Designing a minibinder against a putative bacterial pre-16S rRNA nuclease

The target was a bacterial protein annotated as a putative pre-16S rRNA nuclease, and the binder was a three-helix miniprotein of 63 residues.

Target sequence: MRILALDIGDRRIGVAMSDPVGILATPHSIIGRTADADDMAAIVKILEQYQIKKIVVGFPIKLDGNVGDQAIKVQVFVEHLVAHTGVPVEYRDERMSTVSARRLMQQSRTKKVKQKVHDDAAAAAVILQSYLDEQAPSVDL

Starting binder: SEEEERELYEILKEYIMESFGLSEEEAEENLEFLIELAKQNPKLRKRFRKFLRKLRERYRRRQ

Predicted structure:
Amino acid sequence: MRILALDIGDRRIGVAMSDPVGILATPHSIIGRTADADDMAAIVKILEQYQIKKIVVGFPIKLDGNVGDQAIKVQVFVEHLVAHTGVPVEYRDERMSTVSARRLMQQSRTKKVKQKVHDDAAAAAVILQSYLDEQAPSVDL
Amino acid sequence: SEEEERELYEILKEYIMESFGLSEEEAEENLEFLIELAKQNPKLRKRFRKFLRKLRERYRRRQ
Repeated sequence: MRILALDIGDRRIGVAMSDPVGILATPHSIIGRTADADDMAAIVKILEQYQIKKIVVGFPIKLDGNVGDQAIKVQVFVEHLVAHTGVPVEYRDERMSTVSARRLMQQSRTKKVKQKVHDDAAAAAVILQSYLDEQAPSVDL
Repeated sequence: SEEEERELYEILKEYIMESFGLSEEEAEENLEFLIELAKQNPKLRKRFRKFLRKLRERYRRRQ
């Protein structure tokens, strides 16, 4: 079962995806945000193309642990997404995930890569990998 | 050993190409990301080692 992860920001949505068995998370793409309807249509396309049955969304808690305005915006968007698609969403605490993703990108030596791993997609992949690592594990190939 | 590591790398690359519909070059890029992520994540390294062992067994049976 493939799982999609979203890192929902104000200007961009980072997208990551799991392998079919749910062991590895990889960065997939970036959605440049315009309007909620357009953003959801882009997500729906990905859900249909890869037959995604579950979404993980980073929940943007401030570093001090408080829920802020961004978290509320994310919740509203996700509520509309679930209503539109019927695909269940699970939230994950993403504190420090963007910092971790940026550090990983700085350590990478693939600057000459044509399809760049962007910070936002990498952040989504960090979130998804954490989720996969906490889930029940067994790999049947 | 270096030969064993090279074998595991190639097996994992082929798995990623198949699993995500990627070219060889794209799969190599994703492998670099995954390797760096695993260096920072002991839980992922443990699951990854387990996964690689099972994947290698599967490929050996095919041959």

The site combined a stretch of strand and loop, from target M17 to P27, with helical surface that included L104, A122, A125, Q129 and D133. Around it lay R2, the loop containing V113, and the tail ending at L141.

Nothing was measured in a lab: every structure and every outcome here was a computer prediction. Each mutant was made from the best design up to that point, called the parent sequence, and compared with it.

Mutant 1. K to E at position 54 was predicted to come out level with the parent sequence. This lysine in the binder's third helix only grazed target L141, and glutamate found no lasting partner. With so little contact at stake, reversing the charge apparently cost little, and K54 stayed.

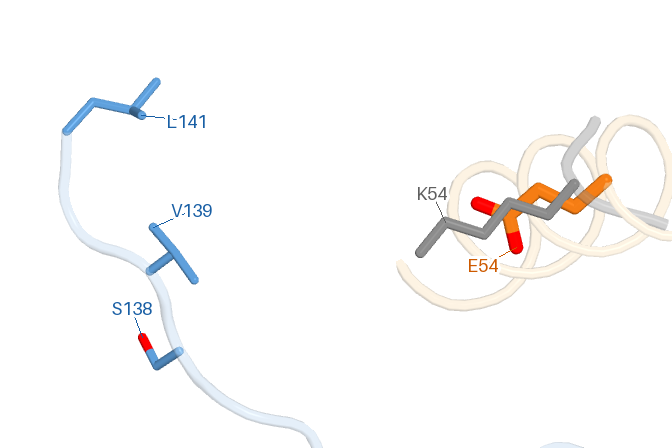
K to E at binder position 54, with the old side chain in gray, the new one in orange, and target S138, V139 and L141 in blue. Dashes in these pictures mark polar contacts in a single prediction; the text goes by what most predictions agree on, which may be fewer bonds.

Mutant 2. With R to H at position 58, computed affinity was maintained. Neither side chain made regular contact with the target from this spot late in the third helix, which probably explained the indifference. The change was not kept.

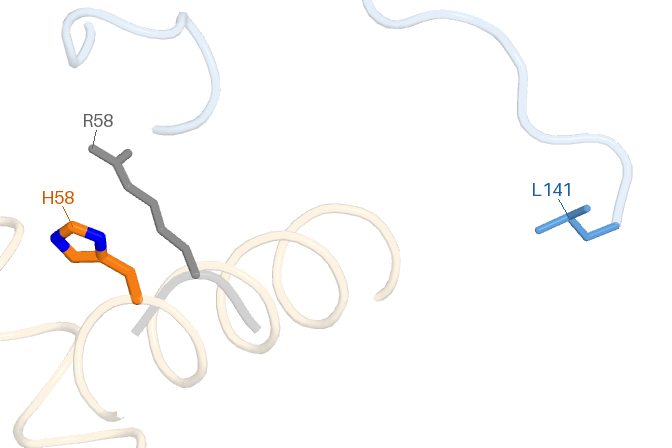
R to H at binder position 58, shown with target L141.

Mutant 3. With E to L at position 26 and E to H at position 32, predicted binding held. In the second helix, leucine reached target K116 where glutamate had no steady contact, while histidine gave up a faint touch on target S108. Binder S19 also stopped resting against target P20. The parent sequence stood.

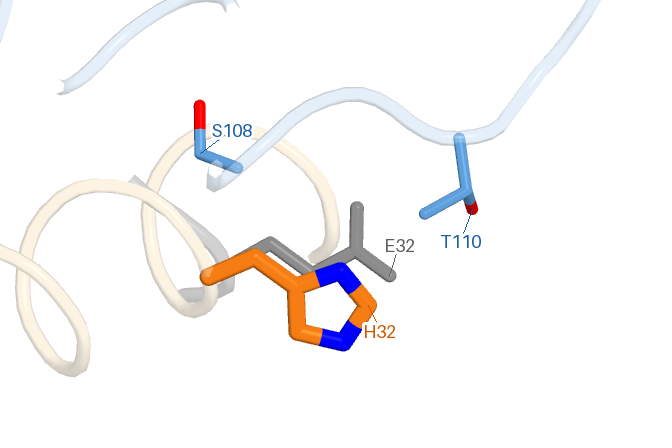
E to H at binder position 32, shown with target S108 and T110.

Mutant 4. For S to F at position 19, the prediction was weaker binding. Both versions of this first-helix residue lay against target P20 and hydrogen-bonded through the backbone to target R2. Farther away, binder N30 lost contact with target T26. The bulky ring may have nudged the binder out of position, though the local contacts showed no cause. Serine stayed.

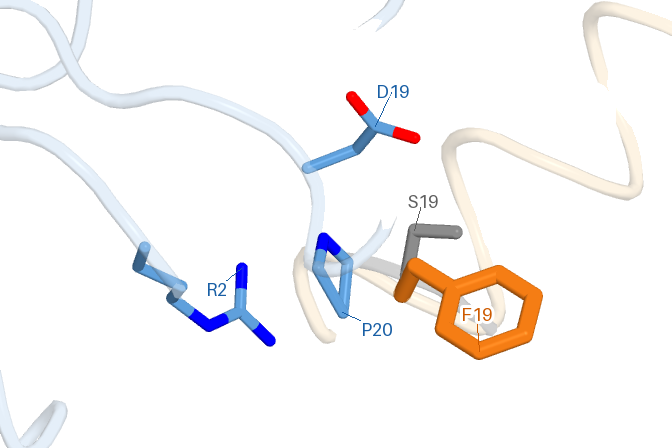
S to F at binder position 19, shown with target R2, D19 and P20.

Mutant 5. R to W at position 47, together with R to Y at position 58, impaired modelled binding and was dropped. In the third helix, R47 had lain against target I23 and formed a salt bridge with target D133, while R58 had no regular partner. The mutant could not be placed reliably, so its contacts were unknown. Losing the charge pair was a plausible cause, but neither change was tried alone.

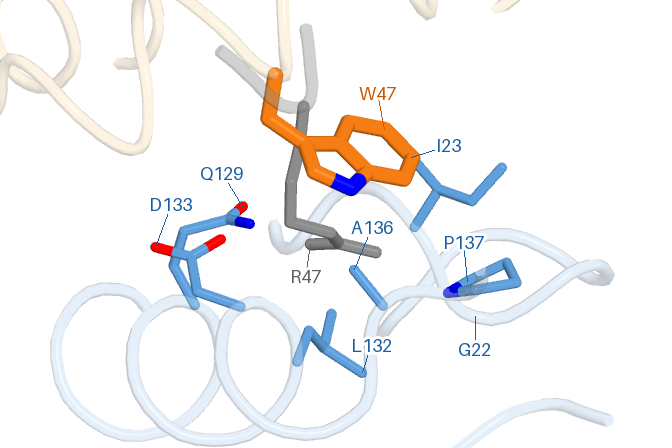
R to W at binder position 47, with nearby target residues including I23, Q129 and D133.

Mutant 6. For predicted binding, Q to K at position 40 was inconsequential. At the end of the second helix, glutamine had hydrogen-bonded to target R103 and Q107 and leaned on L104. Lysine, also long and able to donate hydrogen bonds, retained the Q107 and L104 contacts. The bond to R103 seemed dispensable, and the parent sequence kept Q40.

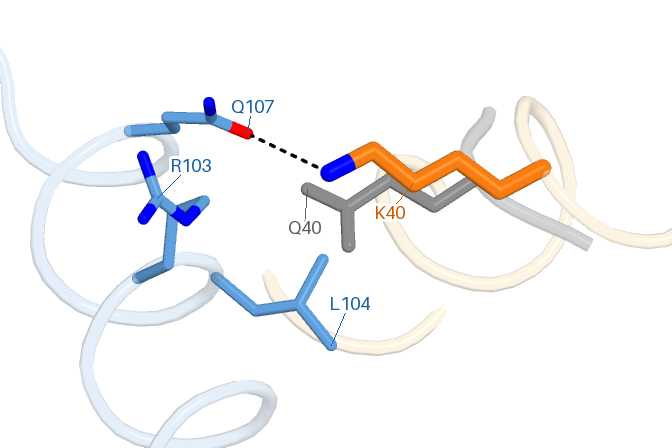
Q to K at binder position 40, shown with target R103, L104 and Q107.

Mutant 7. E to V at position 29 was predicted to come out ahead of the parent sequence. From the second helix, glutamate had merely brushed target K114 and Q115, whereas valine settled against target K112, V113 and K116. A compact hydrophobic group likely suited V113 and the hydrocarbon stems of the lysines. Binder L34 also gained contact with target L24, and binder E36 with target L104. This mutant became the parent sequence.

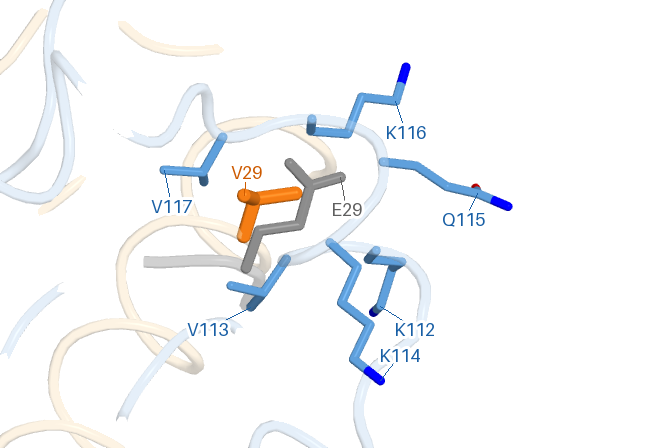
E to V at binder position 29, beside the target segment from K112 to V117.

Mutant 8. With Y to F at position 15 and F to R at position 20, computed affinity worsened. Lacking tyrosine's hydroxyl, F15 still touched target D19 but could not hydrogen-bond to it, and it lost target L24.

Also in the first helix, F20 had covered target M17, S18, D19 and T26. Arginine kept M17, reached H28, and hydrogen-bonded to T26 and the P27 backbone. Binder N30 gained a bond to target T26, while binder K54 lost one to the target V139 backbone. The new polar contacts apparently did not repay the losses, though either change could have been responsible. Both were discarded.

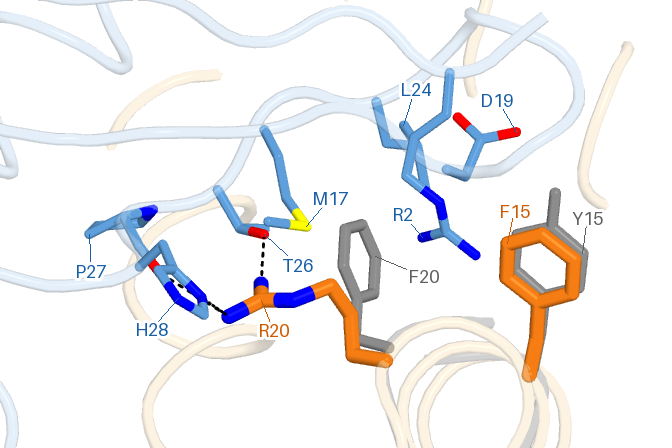
Y to F at binder position 15 and F to R at 20, with target residues including M17, D19, L24 and T26.

Mutant 9. With K to R at both positions 43 and 50, predicted binding held. These third-helix changes preserved charge and traded marginal contacts: position 43 lost a light touch on target D133, and position 50 gained one on target D140. Binder K54 again lost its bond to the target V139 backbone, without evident cost. Neither arginine was kept.

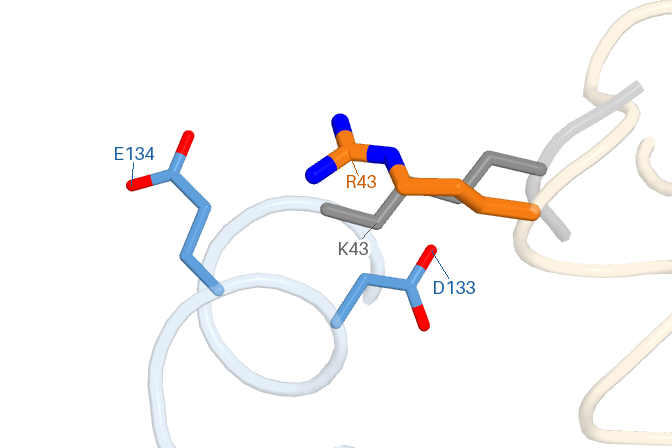
K to R at binder position 43, shown with target D133 and E134.

Mutant 10. For F to H at position 33, the prediction was much weaker binding. From the middle of the second helix, phenylalanine had filled a hydrophobic patch formed by target P27, L104, A122 and A125. The smaller, more polar histidine reached only P27, and binder E36 lost target L104. New contacts from binder E32 to target V113 and binder R47 to the target G22 backbone did not compensate. The patch seemed to need a large nonpolar group, and F33 stayed.

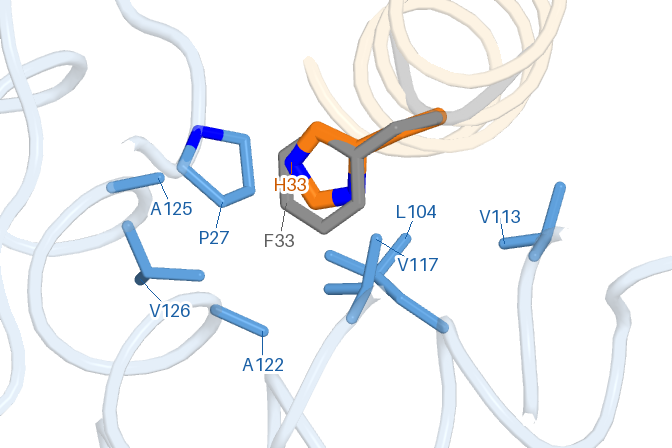
F to H at binder position 33, with target residues including P27, L104, A122 and A125.

Mutant 11. S to V at position 19 did not move modelled binding and was not adopted. Valine preserved the contact with target P20 and the backbone bond to target R2. Elsewhere, binder R47 gained a bond to the target G22 backbone, and binder K54 lost its bond to target V139. Being smaller than phenylalanine, valine may have been easier to accommodate.

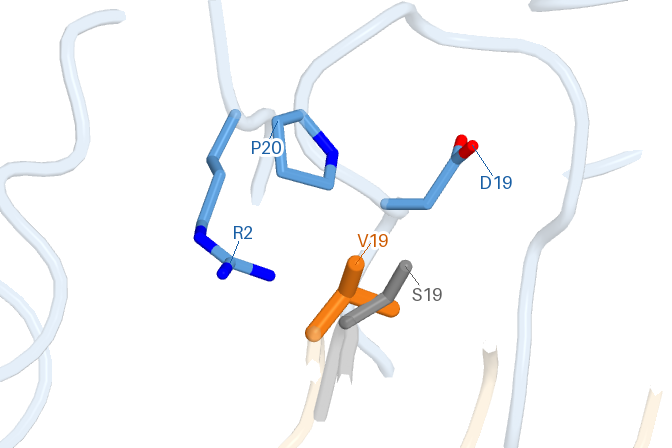
S to V at binder position 19, shown with target R2, D19 and P20.

Mutant 12. For predicted binding, K to R at position 43 alone made no real difference. Lysine had only skimmed target D133, while arginine this time lay against it and hydrogen-bonded to its backbone. An extra bond at a probably exposed edge may have been worth little, since water competes for such partners. K43 remained.

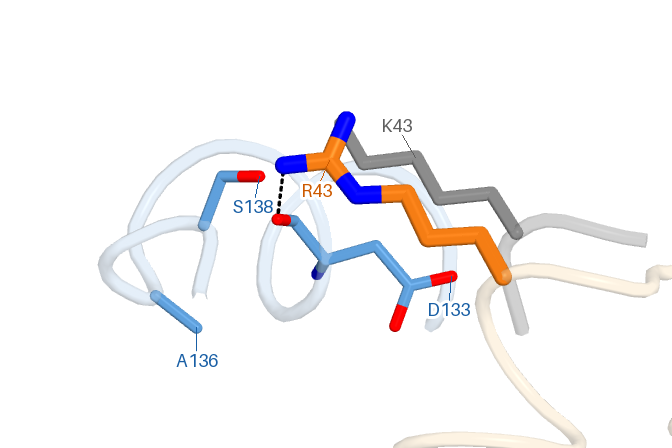
K to R at binder position 43, shown with target D133, A136 and S138.

Mutant 13. Y to R at position 15, paired with L to F at position 37, was predicted to fall far behind the parent sequence. Y15 had hydrogen-bonded to target D19 and rested on D19 and L24, while L37 in the second helix had fitted against target L104 and Q129. No dependable arrangement emerged for the mutant. Losing the tyrosine ring, crowding position 37, or both could have been the cause, and the pair was rejected.

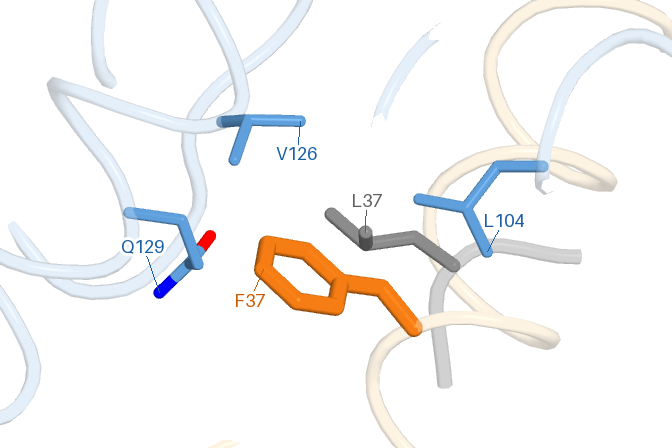
L to F at binder position 37, shown with target L104, V126 and Q129.

Mutant 14. With E to T at position 36, computed affinity was maintained. This second-helix glutamate had touched target L104 and S108, and the shorter threonine kept only L104. Neither the charge nor the extra reach appeared essential, and the parent sequence was unchanged.

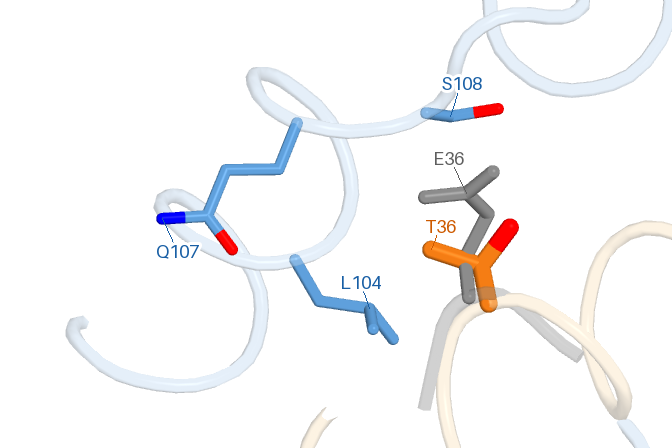
E to T at binder position 36, shown with target L104, Q107 and S108.

Mutant 15. With E to N at position 32 and L to F at position 44, predicted binding improved greatly. Position 32 shifted its contact from target T110 to S108. In the third helix, L44 had touched only target Q129, whereas phenylalanine spanned L24, Q129 and D133.

Binder N30 gained hydrogen bonds to target T26 and the P27 backbone, while binder V29, L34 and E36 lost contact with target K116, L24 and L104, respectively. The ring plausibly filled spare room, but the two changes were never separated, so neither could claim the gain. Both entered the parent sequence.

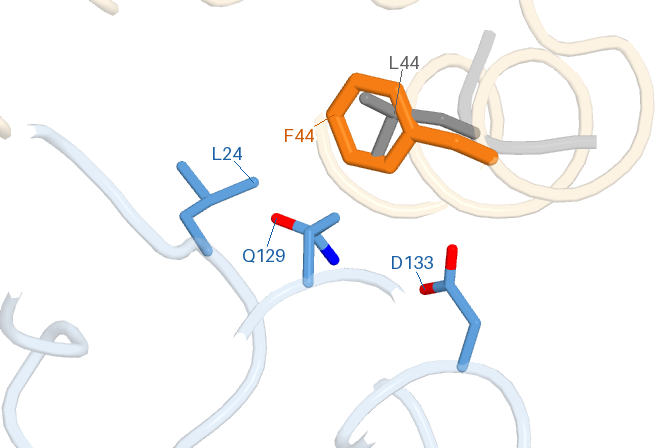
L to F at binder position 44, shown with target L24, Q129 and D133.

Mutant 16. For E to Q at position 14 and I to L at position 16, the prediction was no difference. Neither first-helix position had engaged the target steadily, and only the new leucine came to graze target L24. Binder N30 lost its bond to target T26 without apparent penalty. These mild changes were left behind.

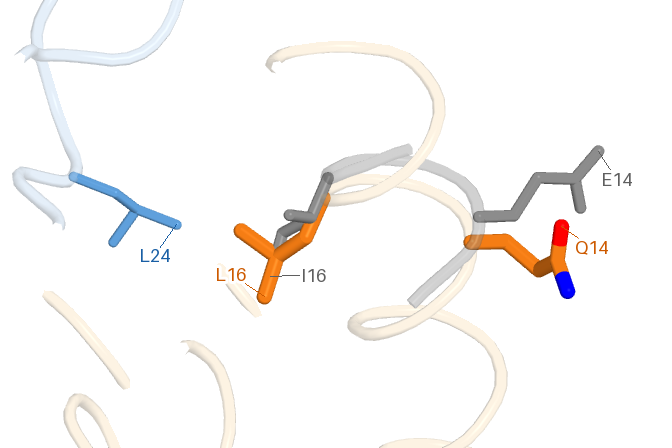
E to Q at binder position 14 and I to L at 16, shown with target L24.

Mutant 17. L to N at position 8 did not shift modelled binding. This first-helix position lay away from the target with either side chain. Binder L34 regained target L24, and binder N30 again lost its bond to target T26. Leucine was retained.

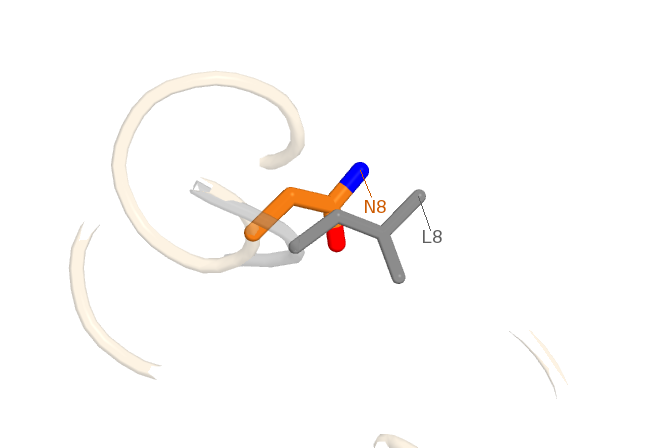
L to N at binder position 8, with no target residue close enough to draw.

Mutant 18. For predicted binding, S to V at position 19 with K to R at position 50 was harmful. Valine kept serine's contacts with target R2 and P20. In this parent sequence, however, K50 rested on target V139, and arginine lost that contact. Binder N30 also lost both its bonds to target T26 and P27, and binder Q40 lost target L104. Each change had appeared in a neutral mutant earlier, so the combination or the altered parent sequence may have mattered. Neither was kept.

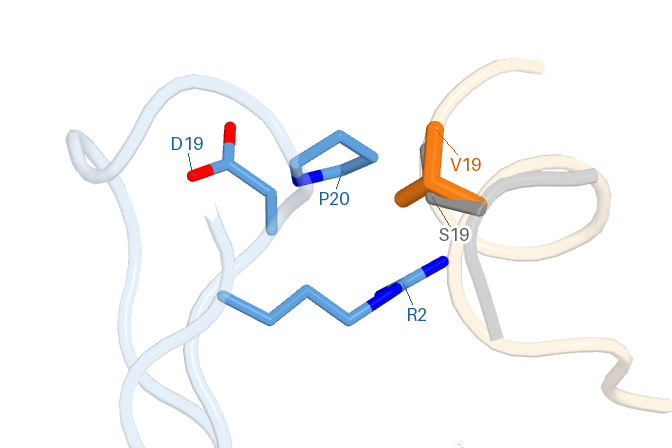
S to V at binder position 19, shown with target R2, D19 and P20.

The best design was therefore mutant 15, carrying E to V at position 29, E to N at position 32 and L to F at position 44. It was predicted to bind far better than the starting binder, with a confidently modelled interface.

Final binder: SEEEERELYEILKEYIMESFGLSEEEAEVNLNFLIELAKQNPKFRKRFRKFLRKLRERYRRRQ

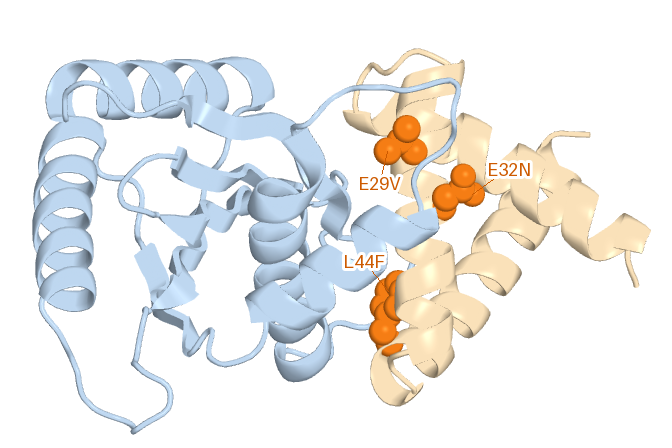
The final complex, with the target in pale blue, the binder in pale orange, and side chains that differ from the start as orange spheres.

For this target, the predictions favored well-fitted nonpolar side chains supported by selected polar contacts. The clearest single-change evidence was for a large hydrophobic ring at binder position 33, over target P27, L104, A122 and A125, and a small hydrophobic residue at 29, against target V113. F44, spanning target L24, Q129 and D133, was favored together with the neutral, polar N32 beside target S108.

Paired changes suggested keeping binder Y15 on target D19 and L24, F20 on the M17 strand, L37 against L104 and Q129, and R47 paired with D133. Binder N30 hydrogen-bonded to target T26 and P27, while F48 and F51 covered target L24, but these three positions were never varied.

The predictions argued against histidine at binder position 33, a bulky ring at 19, and V19 combined with R50. They also disfavored the paired changes that removed Y15 or R47. Changes at outlying positions such as 8, 14 and 16, and extra contacts from 43, offered no predicted gain.